Designing a minibinder against lipopolysaccharide core heptose(II)-phosphate phosphatase from Endozoicomonadaceae

Target sequence: MKRYLTRFFFTVAILGAGFLTGLLTQQLPQDTESLLADDAKGLFDLKSHWAQGNIVSLVRHGERCDRSDNICLDGEDGITLVGKEQTIELGKDYLQHLPMDNTIIYNSPVKRTEQSADFMFGERSETKNWLREGCKENLLQDILKYKQDGKNLILVTHSTCIDALGEKEGNKLIEFDIHEPETYGGSFFLAVDKSQQKVHVLGYLLANDWDNSRKS

Starting binder sequence: MTIYKKAKALAKEKNLPLKMISVDEAKRLIEEFENRPDFRLLDAGINKYGEEYIIFEVDGIIFDAQGD

Predicted structure:
């Protein structure tokens, strides 16, 4: 009896210690980092991955009319006049800093995301239902399914979709206060390895973070 | 009047800050705090565009929760 109790207690202690060590070494959630942090190291990484066609950019639509004090462009279900200017400038920032030759652009079928993609990229964007329907559950799987090797992918979508990325898979990828007004027109950049089916977050640029384009 | 303008008016009336969150975060906060004496459900429903919303008060903050 004592001999079996000692073995049981020792076995539980070993498993318990392994479990506690696993908990102590488990990485706590880290806030998603600005690409401008650490002397813009993330921006260098973005441009390197972009040249290889490894990037998915997740873009929140421009400032929405029904949650701001600014004048509506076209009805309360769309963006504001400020949102229009924001998305026009964001489109110029992309074209100036990131070669677009092998880039695919999709938008959510919601008025504010359609307007945003139109002002950013015009007719280059195609509407995809999966950027709205079920996006909170399926966006990571849909990215891995639809991302093509050698082609960058820009997805004009919603903060609720971006925030939920990887959550269903048990690994929430975005840790950011993404629903605040300052994140309208924000871009969240993923590096995708299609062959290994791996995704990691490089970081973000807010609409106002594209610094050199505004001075020129 | 939009739901945002309603939430803003409530925040001004009570002299409290307004914070924007997702509906999913609002539901988590409500589950945690709904029995606190400072909790107030101020409004909830579906807006005229078919979007869920919740306006509530806790911790001296007015929360405006909508989809995006």
């Amino acid at each position: 009896m004592k001999r079996y109790l000692t073995r049981f207690f020792f076995t539980v202690a070993i498993l318990g210690a392994g479990f506690l060590t696993g908990l102590l070494t488990q990485q706590l959630p880290q806030d998603t980092e600005s690409l401008l942090a650490d002397d813009a190291k993330g921006l260098f990484d973005l441009k390197s991955h972009w040249a290889q066609g490894n990037i998915v950019s997740l873009v929140r639509h421009g400032e929405r009319c029904d949650r701001s004090d600014n004048i509506c462009l076209d009805g309360e279900d769309g963006i504001t006049l400020v949102g229009k200017e924001q998305t026009i400038e964001l489109g110029k920032d992309y074209l100036q800093h990131l070669p677009m030759d092998n880039t695919i652009i999709y938008n959510s079928p919601v008025k504010r995301t359609e307007q945003s993609a139109d002002f950013m990229f015009g007719e280059r964007s195609e509407t995809k239902n999966w950027l709205r329907e079920g996006c909170k559950e399926n966006l990571l799987q849909d990215i891995l399914k639809y991302k093509q090797d050698g082609k960058n992918l820009i997805l004009v979508t919603h903060s609720t979709c971006i925030d939920a990325l990887g959550e269903k898979e048990g690994n929430k990828l975005i840790e950011f206060d993404i629903h605040e007004p300052e994140t309208y027109g924000g871009s969240f950049f993923l590096a995708v390895d299609k062959s290994q089916q791996k995704v990691h977050v490089l970081g973000y640029l807010l609409a106002n973070d594209w610094d050199n384009s505004r001075k020129s | 009047m939009t739901i945002y303008k309603k939430a803003k008016a409530l925040a001004k009336e009570k002299n409290l800050p307004l914070k924007m969150i997702s509906v999913d975060e609002a539901k988590r906060l409500i589950e945690e705090f709904e029995n606190r004496p400072d909790f107030r459900l101020l409004d909830a429903g579906i807006n005229k565009y078919g979007e869920e919303y919740i306006i509530f008060e806790v911790d001296g903050i007015i929360f405006d929760a909508q989809g995006d």

All structures and outcomes here are computed predictions, and none has been tested by experiment.

Variant 1. The starting binder, our first running best, receives Asp24→Gly and Asp68→Pro. Asp24, in helix 2, forms a salt bridge with target Lys136. Asp68, the last residue, pairs with target Arg60, hydrogen-bonds to His61 and Ser159, and rests against His158. In silico, affinity falls far below that of the running best. No reliable bound structure emerges. Both substitutions remove a carboxylate from a basic partner, which may explain the loss, but their effects cannot be separated.

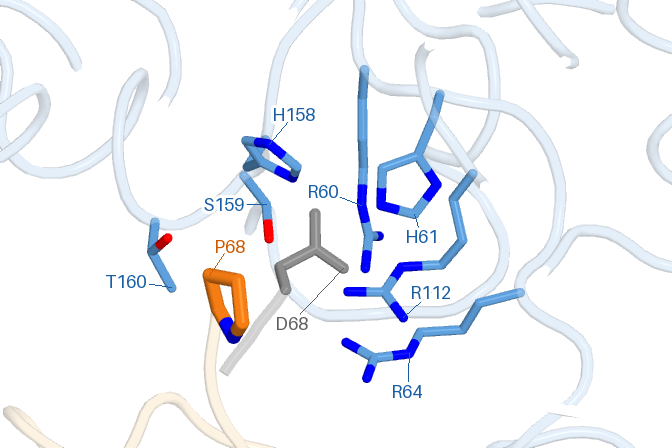
Asp68→Pro near target Arg60, His61, Arg64, Arg112 and Ser159, with the old side chain gray, the new one orange and target residues blue. Only one of the repeated predictions is pictured each time, with dashes for its possible hydrogen bonds; some don't hold up in repeat predictions, and the text doesn't count them.

Variant 2. Gln66→Glu changes a residue in binder strand 4 that lies against target Arg67. The complex is predicted to be tighter than with the running best, so the substitution is carried forward. Glu66 keeps the contact and adds a salt bridge to Arg67. The new ion pair probably outweighs repulsion from nearby target Asp66.

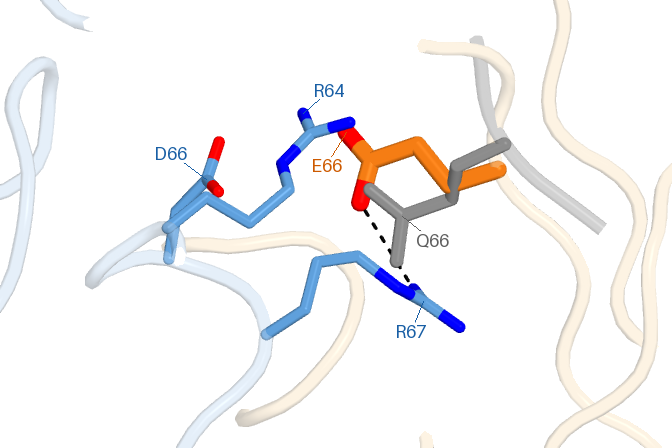
Gln66→Glu with target Arg64, Asp66 and Arg67.

Variant 3. Asp68→Asn alters the binder's terminal residue, which in the running best forms salt bridges with target Arg60, Arg64 and Arg112 and hydrogen bonds with His61 and Ser159. The computed verdict is much weaker binding. The model cannot place this binder with confidence. Asparagine retains the size of aspartate and can still hydrogen-bond, so the missing negative charge is the likely cause.

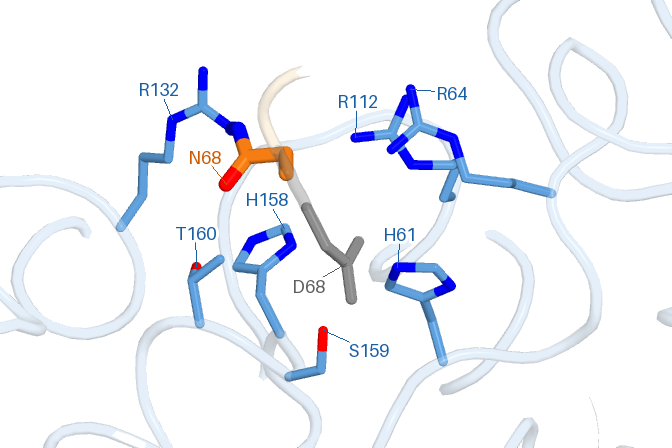
Asp68→Asn with target His61, Arg64, Arg112, His158 and Ser159.

Variant 4. Ala65→Ile and Asp68→Leu come together. Ala65, in strand 4, only grazes target Arg67, while Asp68 occupies the arginine-lined pocket. Modelled affinity declines sharply relative to the running best. There is no dependable structure to inspect. Leucine offers the pocket neither charge nor side-chain hydrogen bonds, which could account for the result, although Ile65 may contribute.

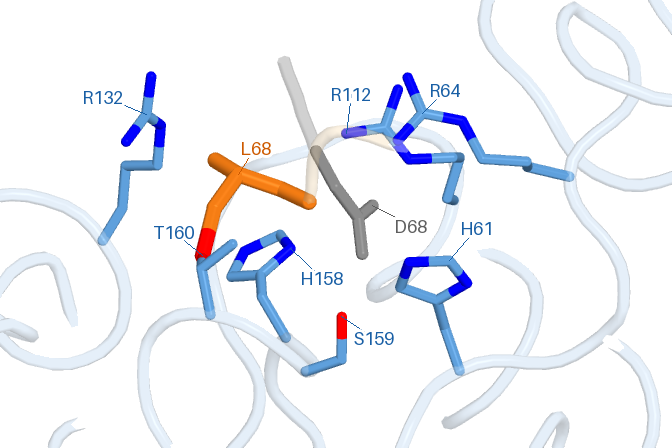
Asp68→Leu with target His61, Arg64, Arg112, His158 and Ser159.

Variant 5. Met20→Phe replaces a residue in binder strand 1 that leans on target Arg67. The complex is expected to be looser than with the running best. The binder shifts, and Phe20 meets target His179, Glu180 and Pro181, with a backbone hydrogen bond to Glu180. Salt bridges appear elsewhere, including binder Asp24 to target Lys136, while binder Thr2 and Lys5 lose target Glu76 and binder Tyr4 loses its packing with Asp69. With gains and losses on both sides, the contacts do not clearly explain the decline.

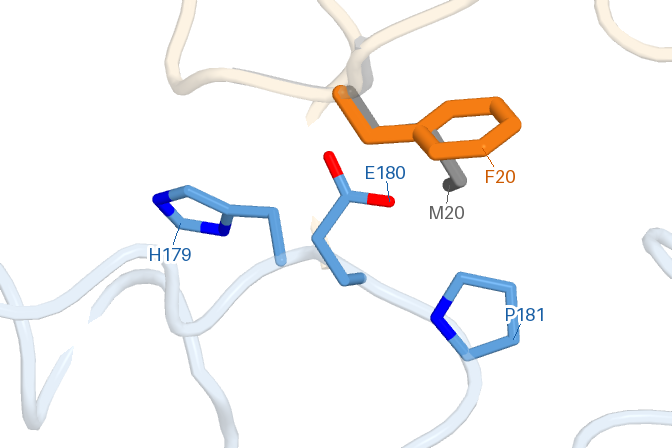
Met20→Phe with target His179, Glu180 and Pro181, the old binder laid onto the new pose.

Variant 6. This variant combines Tyr49→Trp and Asp64→Leu. Tyr49, in a binder loop, touches target Asp77 and makes a backbone hydrogen bond to Arg132. Asp64, in strand 4, holds target Arg67 by a salt bridge and a backbone hydrogen bond. Predicted binding is greatly weakened against the running best. The binder finds no well-defined position. Losing the charge beside Arg67 is a plausible cause, but so is the bulk of tryptophan.

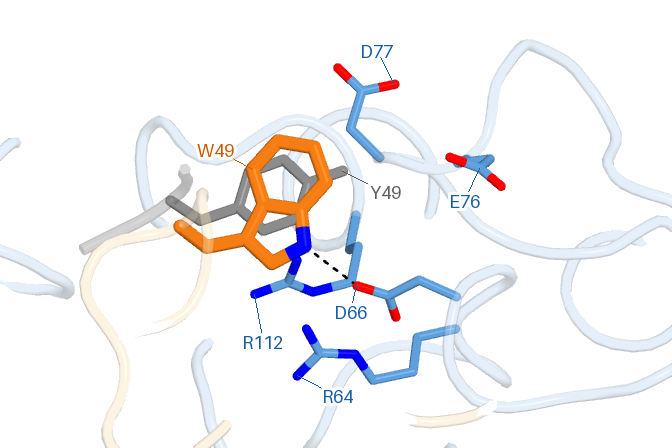
Tyr49→Trp with target Arg64, Asp66, Glu76, Asp77 and Arg112.

Variant 7. Glu66→Met changes the strand 4 residue that lies along target Arg67 and pairs with its charge. In silico, affinity drops far below the running best. No trustworthy complex is obtained. Methionine cannot form the salt bridge, but neither could the original glutamine, which did support a bound structure. We infer that this position prefers a polar side chain, ideally an acidic one.

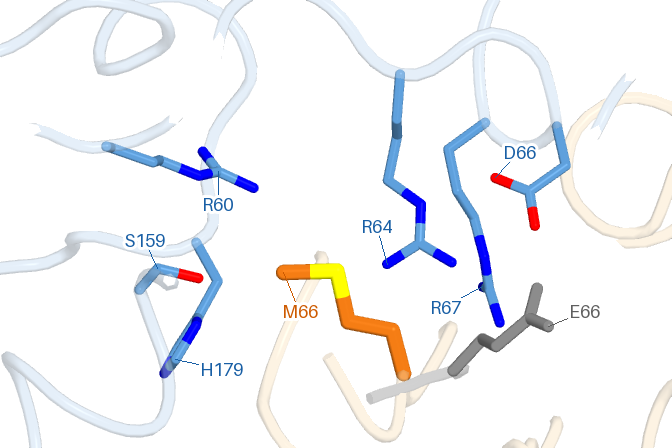
Glu66→Met with target Arg60, Arg64, Asp66 and Arg67.

Variant 8. Asp68→Ser shortens the binder's terminal side chain, which reaches target Arg60, Arg64, Arg112, His61 and Ser159. The complex is predicted to be much looser than with the running best. Its arrangement is too uncertain to yield contacts. As with asparagine, polarity without charge seems insufficient in this basic pocket.

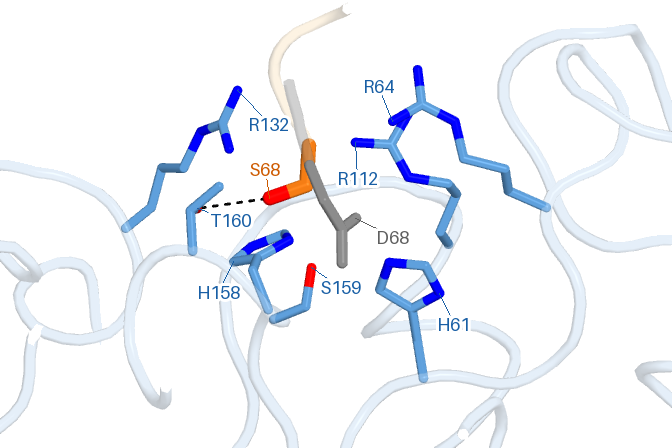
Asp68→Ser with target His61, Arg64, Arg112, His158 and Ser159.

Variant 9. The substitutions are Glu51→Arg and Gly67→Glu. Glu51, in binder strand 3, forms salt bridges with target Arg64, Arg112 and Arg132. Gly67, in the terminal loop, makes a backbone hydrogen bond to Arg64. Computed binding is essentially unchanged, and the running best stays. In a shifted pose, Arg51 faces those same arginines with a like charge, while Glu67 keeps the backbone bond and pairs with target Lys136. Gains may offset losses, or the acid at position 51 may matter less than its salt bridges suggest.

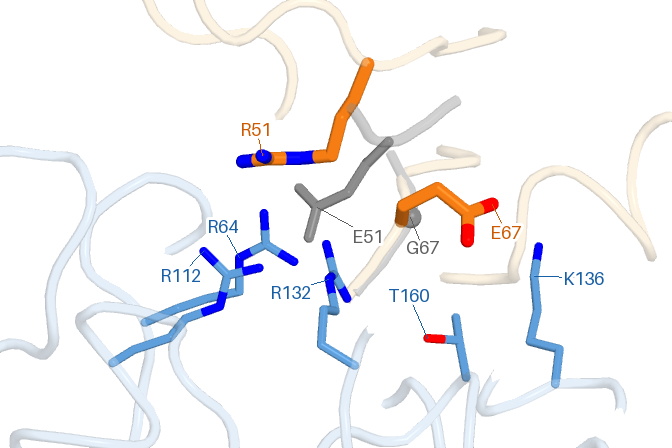
Glu51→Arg and Gly67→Glu with target Arg64, Arg112, Arg132 and Lys136.

Variant 10. Here we have Tyr4→Asp, Ser22→Tyr, Glu51→Trp and Ala65→Asp. Binder Tyr4, in helix 1, covers target Arg67, Ser68 and Asp69 and hydrogen-bonds to the last. Loop residue Ser22 brushes target His179, Glu51 pairs with the arginine cluster, and Ala65 grazes Arg67. Modelled affinity declines steeply relative to the running best. The binder moves, and Asp4 pairs with target Arg64 and Arg67 but sits near Asp66. Tyr22 hydrogen-bonds to Arg60 and Arg64, Trp51 lies against Arg132 and His158, and Asp65 makes little contact. Binder Lys8 loses its salt bridge to target Asp69, and Glu66 its packing with Arg67. Disruption around this target loop may be responsible, but no single substitution can be blamed.

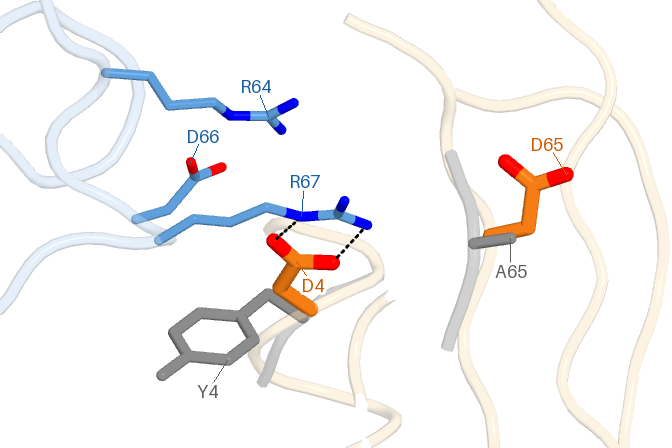
Tyr4→Asp and Ala65→Asp with target Arg64, Asp66 and Arg67, the old binder laid onto the new pose.

Variant 11. Ala65→Leu and Glu66→Met alter neighbors in binder strand 4, the first just reaching target Arg67 and the second forming a salt bridge with it. The complex is expected to be far looser than with the running best. The pose changes, giving Leu65 a backbone hydrogen bond to Arg67 and moving Met66 to target His179 and Glu180. Binder Asp64 and Gly67 lose their backbone bonds to target Arg67 and Arg64. Given variant 7, Met66 is probably enough to explain the loss.

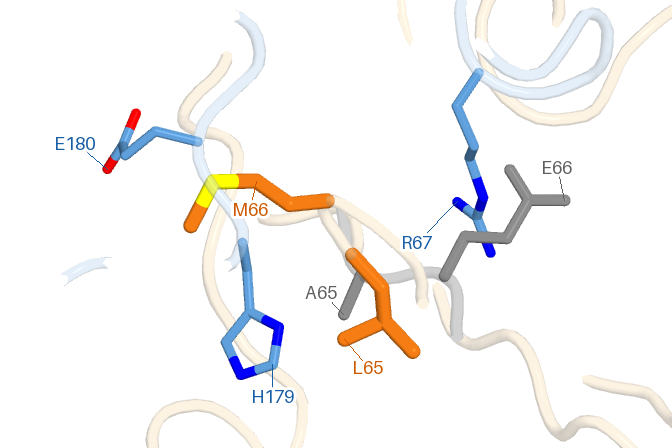
Ala65→Leu and Glu66→Met with target Arg67, His179 and Glu180, the old binder laid onto the new pose.

Variant 12. This variant carries Lys5→Gln, Lys19→Arg, Met20→Phe and Tyr49→Phe. Lys5, in helix 1, pairs with target Glu76. In strand 1, Lys19 has no lasting contact and Met20 leans on target Arg67. Loop residue Tyr49 touches target Asp77 and Arg132. Predicted binding improves on the running best, and all four are carried forward. The binder repositions, leaving Gln5 without a stable partner and pairing Arg19 with target Glu180. Phe20 rests on Glu180 and Pro181, and Phe49 on Glu76 and Asp77. Binder Phe33 now reaches target Leu5, while Asp24 and Lys48 pair with target Lys136 and Glu76. Since Phe20 alone was unfavorable, the gain presumably depends on one or more of its companions.

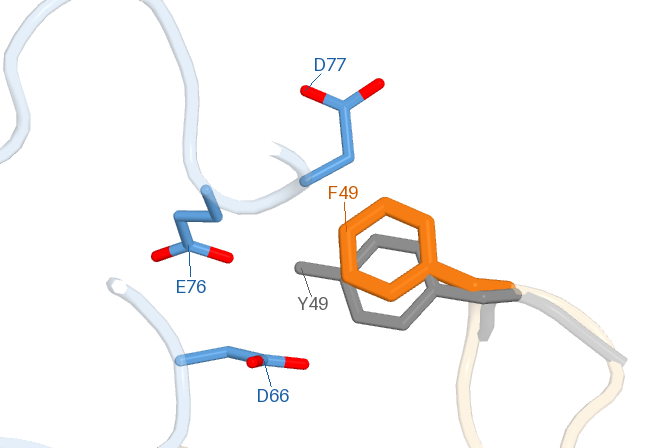
Tyr49→Phe with target Asp66, Glu76 and Asp77, the old binder laid onto the new pose.

Variant 13. Glu32→Val and Glu51→Gln each remove a binder acid. Glu32, in helix 2, makes only glancing contact with target Thr6. Glu51, in strand 3, now pairs with target Arg64 but lies near Asp66. In silico, affinity improves over the running best, and both are kept. Val32 settles against target Leu5, binder Ile21 and Leu29 gain contact with target Tyr4, and Gln51 hydrogen-bonds to Arg64. Valine plausibly suits the target's hydrophobic N-terminal helix, while glutamine keeps a polar link without repelling Asp66. Either or both could supply the gain.

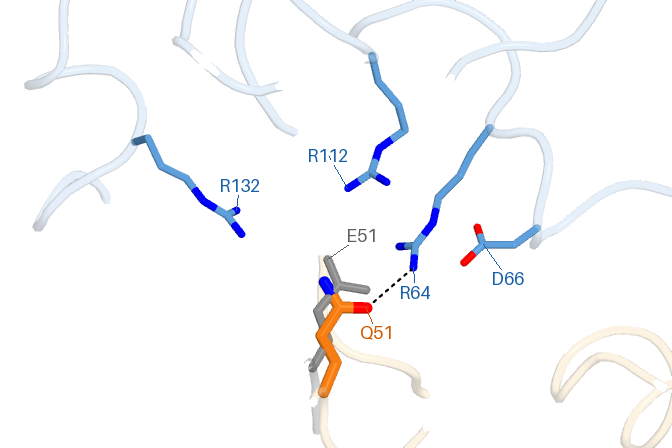
Glu51→Gln with target Arg64, Asp66, Arg112 and Arg132.

Variant 14. Tyr4→Asp is made alone, replacing the ring in binder helix 1 that lies against target Arg67 and Ser68. The complex is predicted to be much looser than with the running best. Asp4 forms a salt bridge with Arg67, but the binder shifts. Its Lys8 loses target Asp69, and its Arg19 and Ile21 lose target Tyr4. The ring probably helps seat the binder in a way that a short acid cannot, which also fits variant 10.

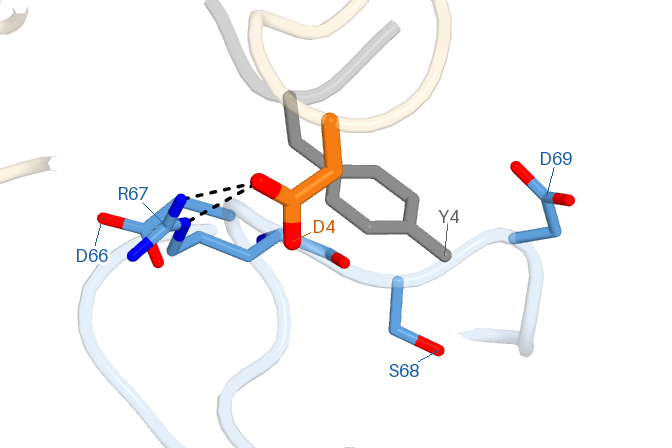
Tyr4→Asp with target Asp66, Arg67, Ser68 and Asp69.

Variant 15. Asp24→Tyr and Phe33→Tyr both fall in binder helix 2, where Asp24 pairs with target Lys136 and Phe33 nestles against target Leu5 and Phe8. Computed binding is weaker than for the running best. Tyr24 only skims target Glu167, Tyr33 hardly reaches Phe8, and binder Arg19, Ile21 and Glu25 lose contact with target Tyr4. The lost salt bridge, a hydroxyl on a hydrophobic surface, or both may be at fault.

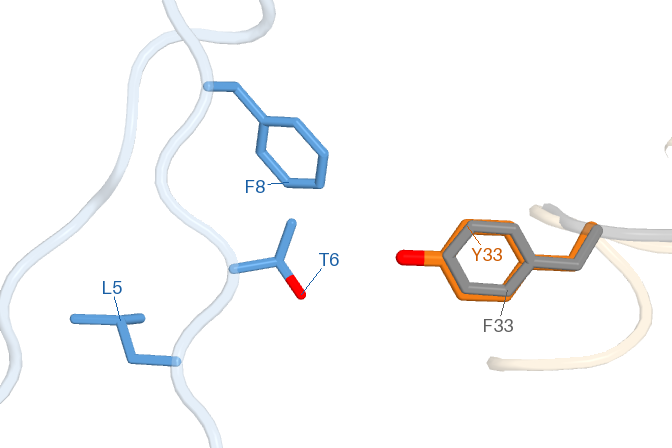
Phe33→Tyr with target Leu5, Thr6 and Phe8.

The best design overall is variant 13, which carries Lys5→Gln, Lys19→Arg, Met20→Phe, Glu32→Val, Tyr49→Phe, Glu51→Gln and Gln66→Glu. It is predicted to bind far better than the starting binder, with a confidently modelled interface.

Final binder sequence: MTIYQKAKALAKEKNLPLRFISVDEAKRLIEVFENRPDFRLLDAGINKFGQEYIIFEVDGIIFDAEGD

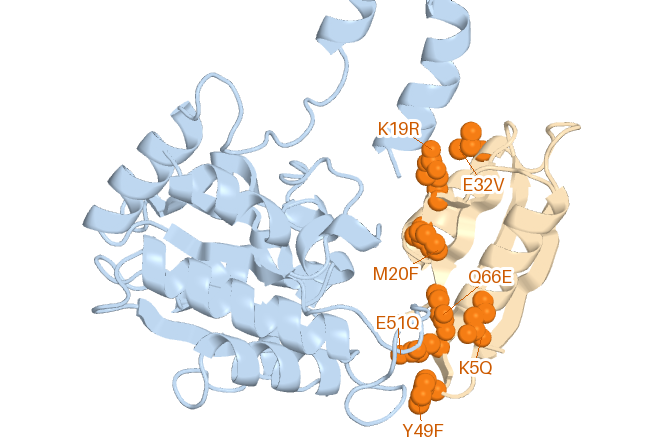
The whole final complex, with the target pale blue, the binder pale orange and side chains that differ from the start as orange spheres.

For this target, the predictions most clearly favor aspartate at binder position 68, beside target Arg64 and Arg112, and disfavor neutral replacements even when they are polar. Around target Arg67, they favor glutamate over glutamine or methionine at position 66, and tyrosine over aspartate at position 4. An extra salt bridge appears to be a poor trade when it unseats the binder.

The remaining preferences are less certain, because they rest on combined substitutions or on contacts alone. The models favor keeping binder Asp64, Asp24, Lys8 and Lys48 opposite target Arg67, Lys136, Asp69 and Glu76, respectively, while a neutral glutamine serves at position 51. They place hydrophobic binder residues, including Leu29, Val32, Phe33 and Phe63, against target Tyr4, Leu5 and Phe8, where added polarity seems best avoided. Phe20 against target Pro181 and Phe49 against Glu76 and Asp77 complete the interface, though Phe20 is favored only together with other substitutions.